# Mutating an antibody Fv against a NIPSNAP domain-containing protein

The target is a bacterial NIPSNAP domain-containing protein.

Target sequence: MKTYELRTYWLSTPEAAQAYVDTHWPRHIPSLSKFGITTRGIWLAAATEYDPSNRVVALVSYADGIDPAAASADFMGSADFREDMAGFSPADILRVEAVALEPAAASPLA

Starting Fv, numbered sequentially along each chain: VH: EVKLLESGPGLVQPSQTLSLTCTVSGFSILEESVSWVRQPPGKGLEWIAAIILFGFKRYNSALKSRLSINRDTSKSQVFLKMNSLQTEDTAIYFCTRESNEEGLDYWGPGTMVTVSS VL: DIQMTQSPPSLSASLGDKVTITCQASQDVYKRLAWYQQKPGKAPRQLIRYIDKLSLGTPSRFSGSGSGRDFSFSISNVASEDIASYYCLQDWNGFTFGAGTKLEIK

Structure prediction before any mutation:
Amino acid sequence: MKTYELRTYWLSTPEAAQAYVDTHWPRHIPSLSKFGITTRGIWLAAATEYDPSNRVVALVSYADGIDPAAASADFMGSADFREDMAGFSPADILRVEAVALEPAAASPLA
Amino acid sequence: EVKLLESGPGLVQPSQTLSLTCTVSGFSILEESVSWVRQPPGKGLEWIAAIILFGFKRYNSALKSRLSINRDTSKSQVFLKMNSLQTEDTAIYFCTRESNEEGLDYWGPGTMVTVSS
Amino acid sequence: DIQMTQSPPSLSASLGDKVTITCQASQDVYKRLAWYQQKPGKAPRQLIRYIDKLSLGTPSRFSGSGSGRDFSFSISNVASEDIASYYCLQDWNGFTFGAGTKLEIK
Repeated sequence: MKTYELRTYWLSTPEAAQAYVDTHWPRHIPSLSKFGITTRGIWLAAATEYDPSNRVVALVSYADGIDPAAASADFMGSADFREDMAGFSPADILRVEAVALEPAAASPLA
Repeated sequence: EVKLLESGPGLVQPSQTLSLTCTVSGFSILEESVSWVRQPPGKGLEWIAAIILFGFKRYNSALKSRLSINRDTSKSQVFLKMNSLQTEDTAIYFCTRESNEEGLDYWGPGTMVTVSS
Repeated sequence: DIQMTQSPPSLSASLGDKVTITCQASQDVYKRLAWYQQKPGKAPRQLIRYIDKLSLGTPSRFSGSGSGRDFSFSISNVASEDIASYYCLQDWNGFTFGAGTKLEIK
């Protein structure tokens, strides 16, 4: 059974959020797969009273038997990560939240 | 119960490198961020650096060239290094938990660092 | 970088007074503006976040307000336990504290 994780990234500007979702996450998709991390979706979240259009939401899953923390740490330290982020400053990522999810029985993603 | 505790050398000489450790309990540094804030004697608070989820690092731009932040998740520790110390770096150094919803919500007691010949 | 201009640098108040401290940001910080209290020899304590949301355990005589780049923090009915330094903080991009305001009771 796969472990799922919903990630929210706060970017410094709407332009940085757009670049992250349009350019850098598409590069991450094949790179993350090498570490047992499958991208299930990427979105640009709508502005709210508290947040402008600066949030990127990603849903990922971890292959069976993969330690999510270790896999993520290995990716973050990889040459693939550095190449994916070419032209983007990691300092533009202001905050990140992550929520671990287990699929419900009726969930289309299991 | 959330706790943070700073440890460091106390007295260091100019031009040396400062090494500080923040040891935490009651939360996972894989799930919450940690920041460092300093306060020179009799002066205000200055944010220095943070390590956030997935190991992204944030630095005060004025200090960035001298700073390094890292963590050891197995020991629940966050490390701050500052190169090329000067007397102006004399301060109480705090580590604090950073949460998106609560901001800098839990603070350590601070550790005094004196930079003097 | 975001600058925070806090005033006044010090206040002297009588018990029961209302006092107000202001902060101005150099750019939009959206709603990520907080206020901290620091008593002598202690770590700072968050009183208010998101401009006007009281943090857990903050007495209702503390309040915050503001819009745009201009923010205010008030203490109504000042008590002796309010002797402290007060700092605004933007946490939109990095963290920038205001220079602080020292409150004394005369």

All structures and binding outcomes here are computational predictions, not measurements.

## The light-chain loops

Step 1 combines light-chain Y30→G and D91→N, and underperforms the starting design in silico by a wide margin. Y30 packs on target P52, and the backbone of D91 hydrogen-bonds to target R95. The variant has no reliable pose. Glycine removes the packing ring and asparagine removes a negative charge, and either loss could matter.

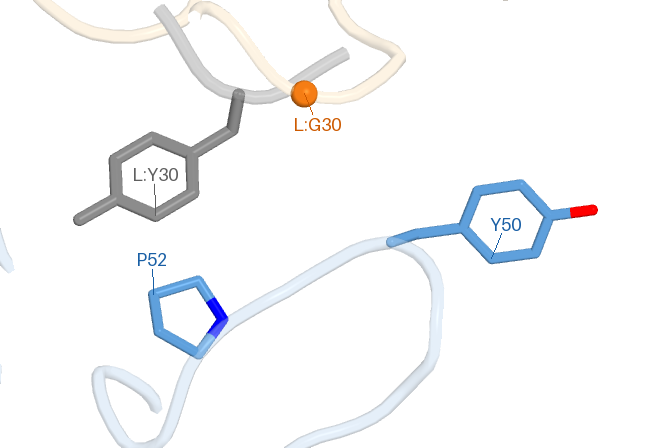
Light-chain Y30→G near target Y50 and P52, with the old side chain gray, the new one orange and target residues blue. In every panel, a dashed line is a polar contact in that particular model; the text counts only contacts that most of the models share.

With light-chain R32→N and W92→L, step 2 also heavily underperforms in silico. R32 lies against target R95 despite their like charges, while W92 covers target P52, N54 and L94 and hydrogen-bonds through its backbone to R95. The variant cannot be placed confidently, perhaps because the smaller side chains leave this surface poorly covered.

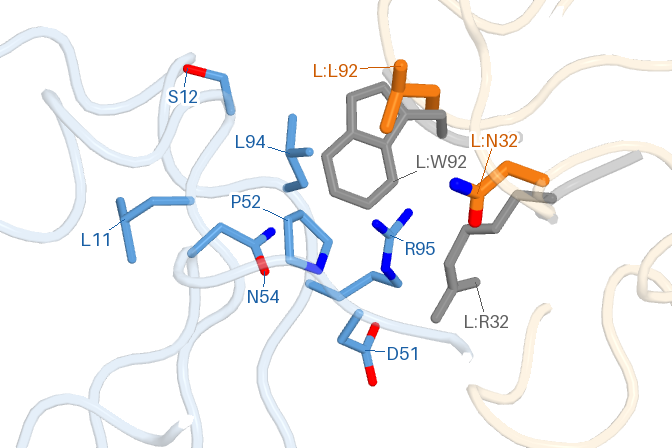
Light-chain W92→L and R32→N, overlaid on the earlier pose near target D51, P52, N54, L94 and R95.

Step 3, light-chain Y30→F with G94→Y, outperforms the starting design in silico and becomes the incumbent, the best design so far. F30 still packs on target P52, so the hydroxyl appears dispensable. Where glycine made no steady contact, Y94 hydrogen-bonds to the backbone of target A91 and packs on target L94, which light-chain W92 no longer touches. The added tyrosine plausibly helps, though the mutations are not tested separately.

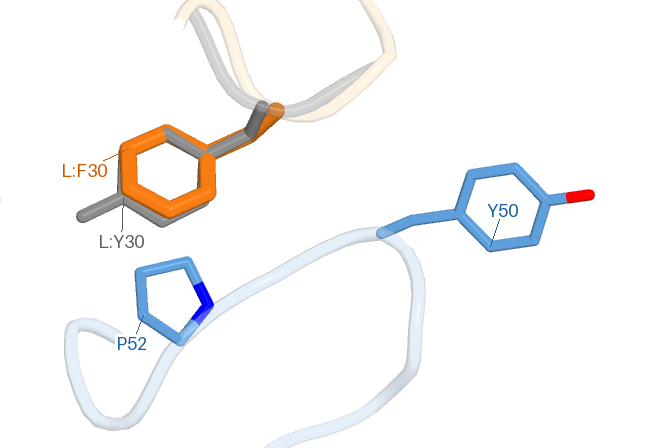
Light-chain Y30→F beside target Y50 and P52.

## Around target P52 and L94

Step 4 pairs heavy-chain R58→M with light-chain W92→H and underperforms the incumbent badly in silico. In the incumbent, R58 in CDR-H2 packs on target L94 and hydrogen-bonds to its backbone. Methionine cannot donate that bond, and histidine offers target P52 and N54 a smaller, more polar ring. No dependable pose emerges.

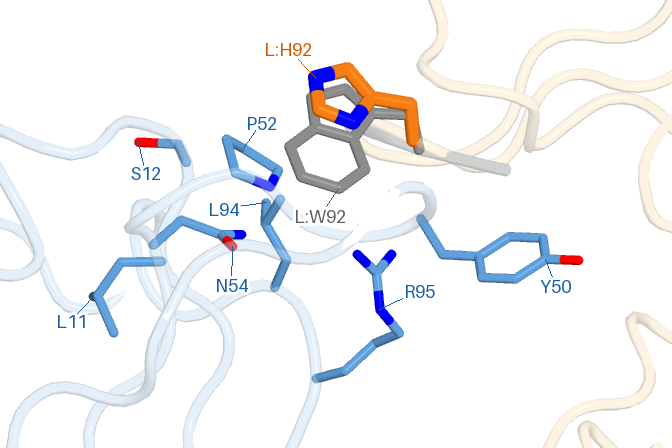
Light-chain W92→H, overlaid on the earlier pose near target P52, N54, L94 and R95.

Heavy-chain R58→T and light-chain F30→W, in step 5, greatly underperform in silico. Threonine may be too short to reach the backbone around target L94, and tryptophan may be too bulky beside target P52. With the pose uncertain, both explanations are tentative.

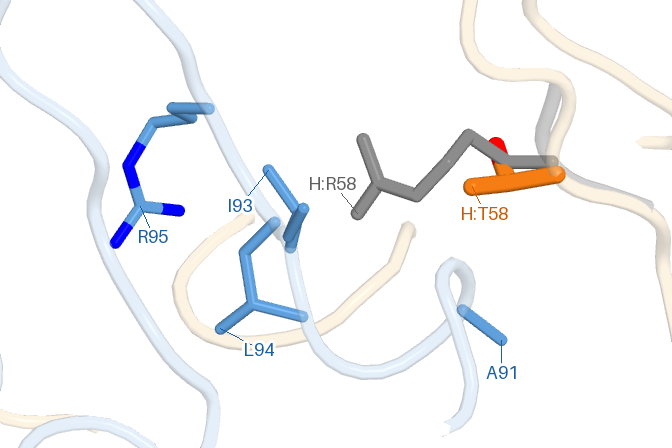
Heavy-chain R58→T, overlaid on the earlier pose near target A91, I93, L94 and R95.

In step 6, light-chain F30→L with Y94→M underperforms by a large margin in silico. L30 keeps target P52 and adds S53, but M94 only grazes target A91, giving up tyrosine's hydrogen bond and its packing on target L94. Other contacts shift too: heavy-chain L30 leaves target A69, and light-chain K31 leaves target Y50. The new packing apparently cannot make up for these losses.

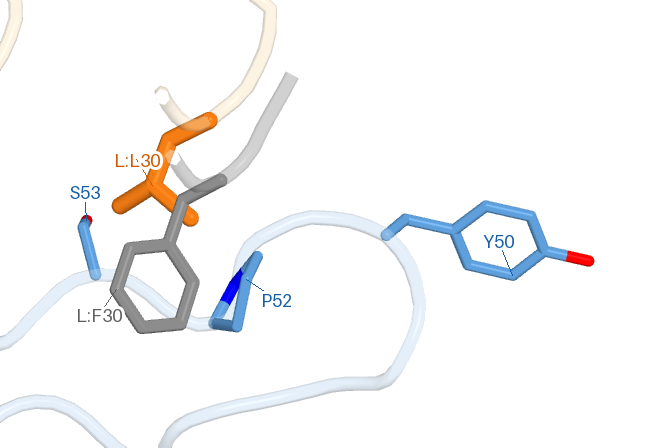
Light-chain F30→L beside target Y50, P52 and S53.

Step 7 introduces light-chain R32→Y and W92→F, and sharply underperforms in silico. The Fv docks differently, with both positions leaving target R95. Y32 packs on target A79, D80 and E83 and hydrogen-bonds to D80, while F92 packs on target K34 and F35 and forms a backbone hydrogen bond with A79. These contacts belong to another binding mode, so they say little about what fits the original site.

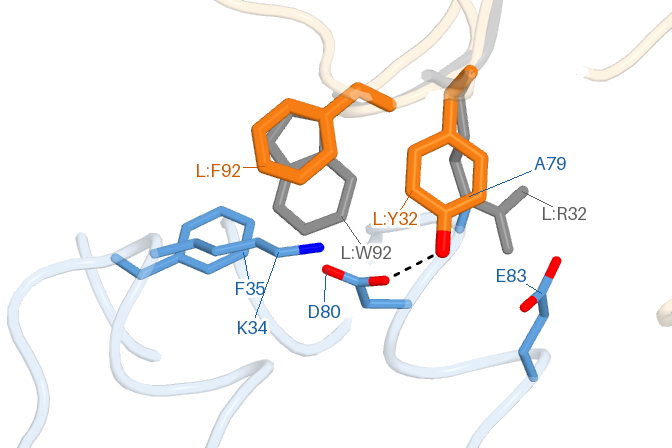
Light-chain W92→F and R32→Y, with the old binder overlaid on the new pose near target K34, F35, A79, D80 and E83.

## The target's R95–A98 strand and E49 loop

For step 8, heavy-chain L53→Y with E101→R, the result is marked underperformance in silico. L53 packs on target V96 and E97, whereas Y53 packs on V96 and A98. R101 forms a salt bridge with target E97, where E101 had no steady contact. However, heavy-chain I52 loses target R95, heavy-chain F54 trades target A98 for Y9, and light-chain K31 loses target Y50. A new salt bridge does not guarantee a better interface, perhaps because exposed ion pairs compete with water.

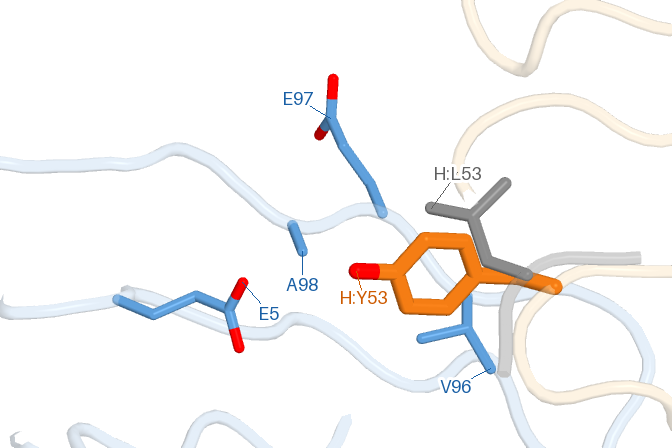
Heavy-chain L53→Y beside target E5, V96, E97 and A98.

Step 9 makes heavy-chain N100→Q and light-chain K31→N, which substantially underperform in silico and yield no trustworthy pose. N100 in CDR-H3 packs on target R95, and the longer glutamine may fit less well. K31 packs on target Y50 and forms a salt bridge with E49, which neutral asparagine cannot reproduce.

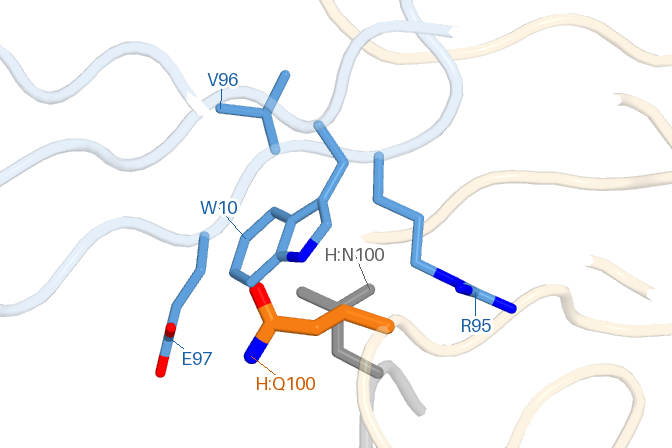
Heavy-chain N100→Q near target W10, R95, V96 and E97.

Heavy-chain L53→I joins R58→M in step 10, and the pair severely underperforms in silico. Isoleucine branches nearer the backbone than leucine, which could disturb packing on target V96 and E97. Methionine again removes the hydrogen-bond donor facing target L94. The pose is unresolved, and neither mutation can be singled out.

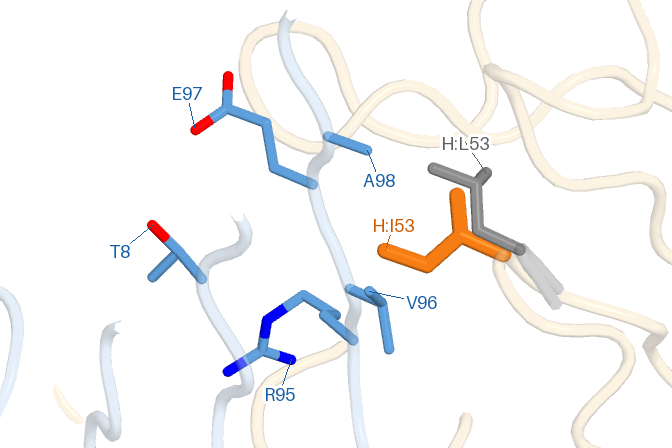
Heavy-chain L53→I, overlaid on the earlier pose near target R95, V96, E97 and A98.

Step 11, heavy-chain F54→L with light-chain K31→A, underperforms by far in silico. F54 spans target R7, S72, M76, V96 and A98. Leucine keeps R7 and V96 and reaches Y9, but loses the rest, suggesting that a broad ring better bridges the target's strands and helix. A31 makes no steady contact, so the salt bridge to target E49 disappears as well.

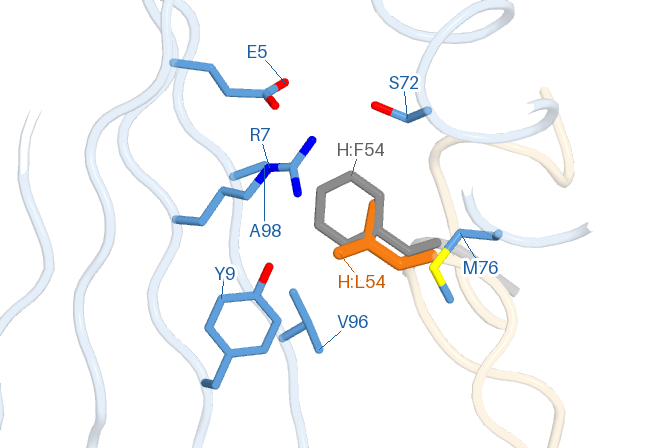
Heavy-chain F54→L among target R7, Y9, S72, M76, V96 and A98.

## From target M76 to L94

In step 12, heavy-chain F56→V and light-chain Y94→R strongly underperform in silico, without a settled pose. F56 rests in a hydrophobic patch formed by target M76, F81, P90, I93 and V96, which valine is probably too small to fill. Arginine also replaces the ring on target L94 with a flexible, charged side chain.

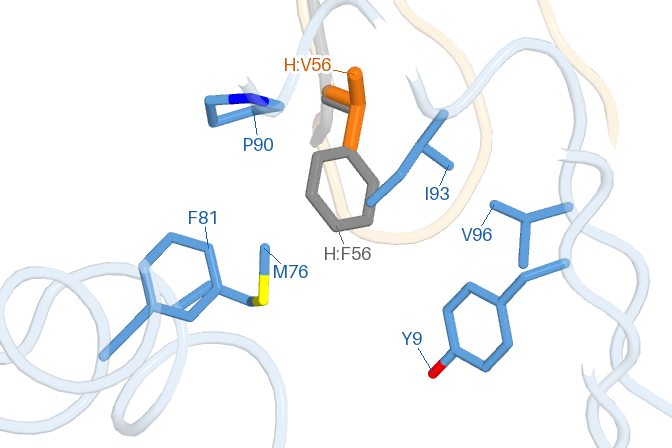
Heavy-chain F56→V, overlaid on the earlier pose near target M76, F81, P90, I93 and V96.

Step 13 combines heavy-chain F56→D with light-chain Y50→I, and again underperforms heavily in silico. No convincing pose is found. Burying aspartate in that hydrophobic patch would likely be costly, and isoleucine removes the aromatic contact between light-chain Y50 and target Y50.

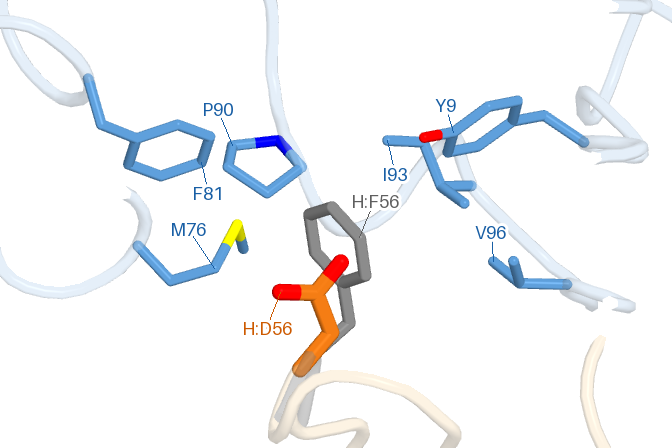
Heavy-chain F56→D, overlaid on the earlier pose near target M76, F81, P90, I93 and V96.

Light-chain Y50→H and Y94→W make up step 14, which underperforms by a wide margin in silico. H50 has no steady contact with target Y50. W94 only brushes target A91 and L94, and the hydrogen bond to A91 is gone. Aromatic character alone seems insufficient, since tyrosine's shape and hydroxyl may both count.

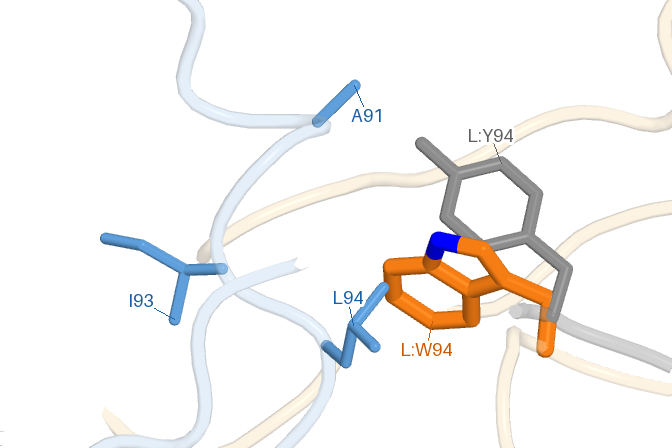
Light-chain Y94→W beside target A91, I93 and L94.

Step 15, heavy-chain R58→N with N100→P, outperforms the incumbent in silico, and both mutations are kept. N58 hydrogen-bonds to the backbone of target I93, replacing arginine's bond and packing at L94. P100 keeps the contact with target R95 and adds W10, although heavy-chain F56 loses target V96. Asparagine may suit this backbone better than methionine or threonine, and proline may stiffen CDR-H3, but their contributions cannot be separated.

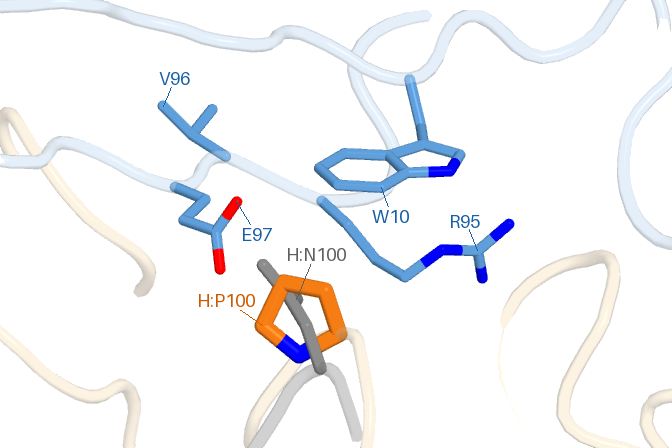
Heavy-chain N100→P beside target W10, R95, V96 and E97.

## What this target wants

The best design carries light-chain Y30→F and G94→Y with heavy-chain R58→N and N100→P. It far outperforms the starting design in silico, and its interface is confidently predicted.

Final Fv: VH: EVKLLESGPGLVQPSQTLSLTCTVSGFSILEESVSWVRQPPGKGLEWIAAIILFGFKNYNSALKSRLSINRDTSKSQVFLKMNSLQTEDTAIYFCTRESPEEGLDYWGPGTMVTVSS VL: DIQMTQSPPSLSASLGDKVTITCQASQDVFKRLAWYQQKPGKAPRQLIRYIDKLSLGTPSRFSGSGSGRDFSFSISNVASEDIASYYCLQDWNYFTFGAGTKLEIK

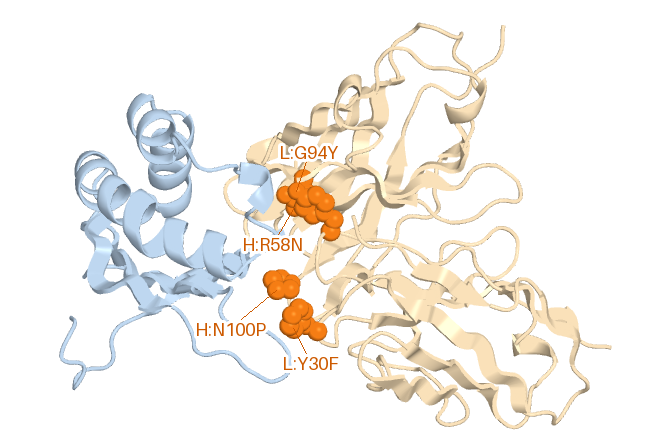
The final complex, with the target pale blue, the binder pale orange and side chains that differ from the start as orange spheres.

Because every step pairs mutations, preferences at individual positions are inferences. On the heavy chain, the predictions favor phenylalanines at 54 and 56 against the hydrophobic surface around target M76, with I52 and L53 along the neighboring strand. They also favor a side chain at 58 that hydrogen-bonds to the target backbone, as asparagine does, and a compact proline at 100 against target W10 and R95.

On the light chain, they favor F30 and W92 around target P52, Y50 against target Y50, and Y94 reaching target A91 and L94. Positive charges suit the target's acidic loop: in the final model, K31 pairs with target E49 and R32 with target D51. The backbones of D91 and W92 hold target R95.

The predictions argue against shrinking the central aromatic residues, placing charge in the hydrophobic patch, removing the salt bridge to target E49, or assuming that one ring can stand in for another.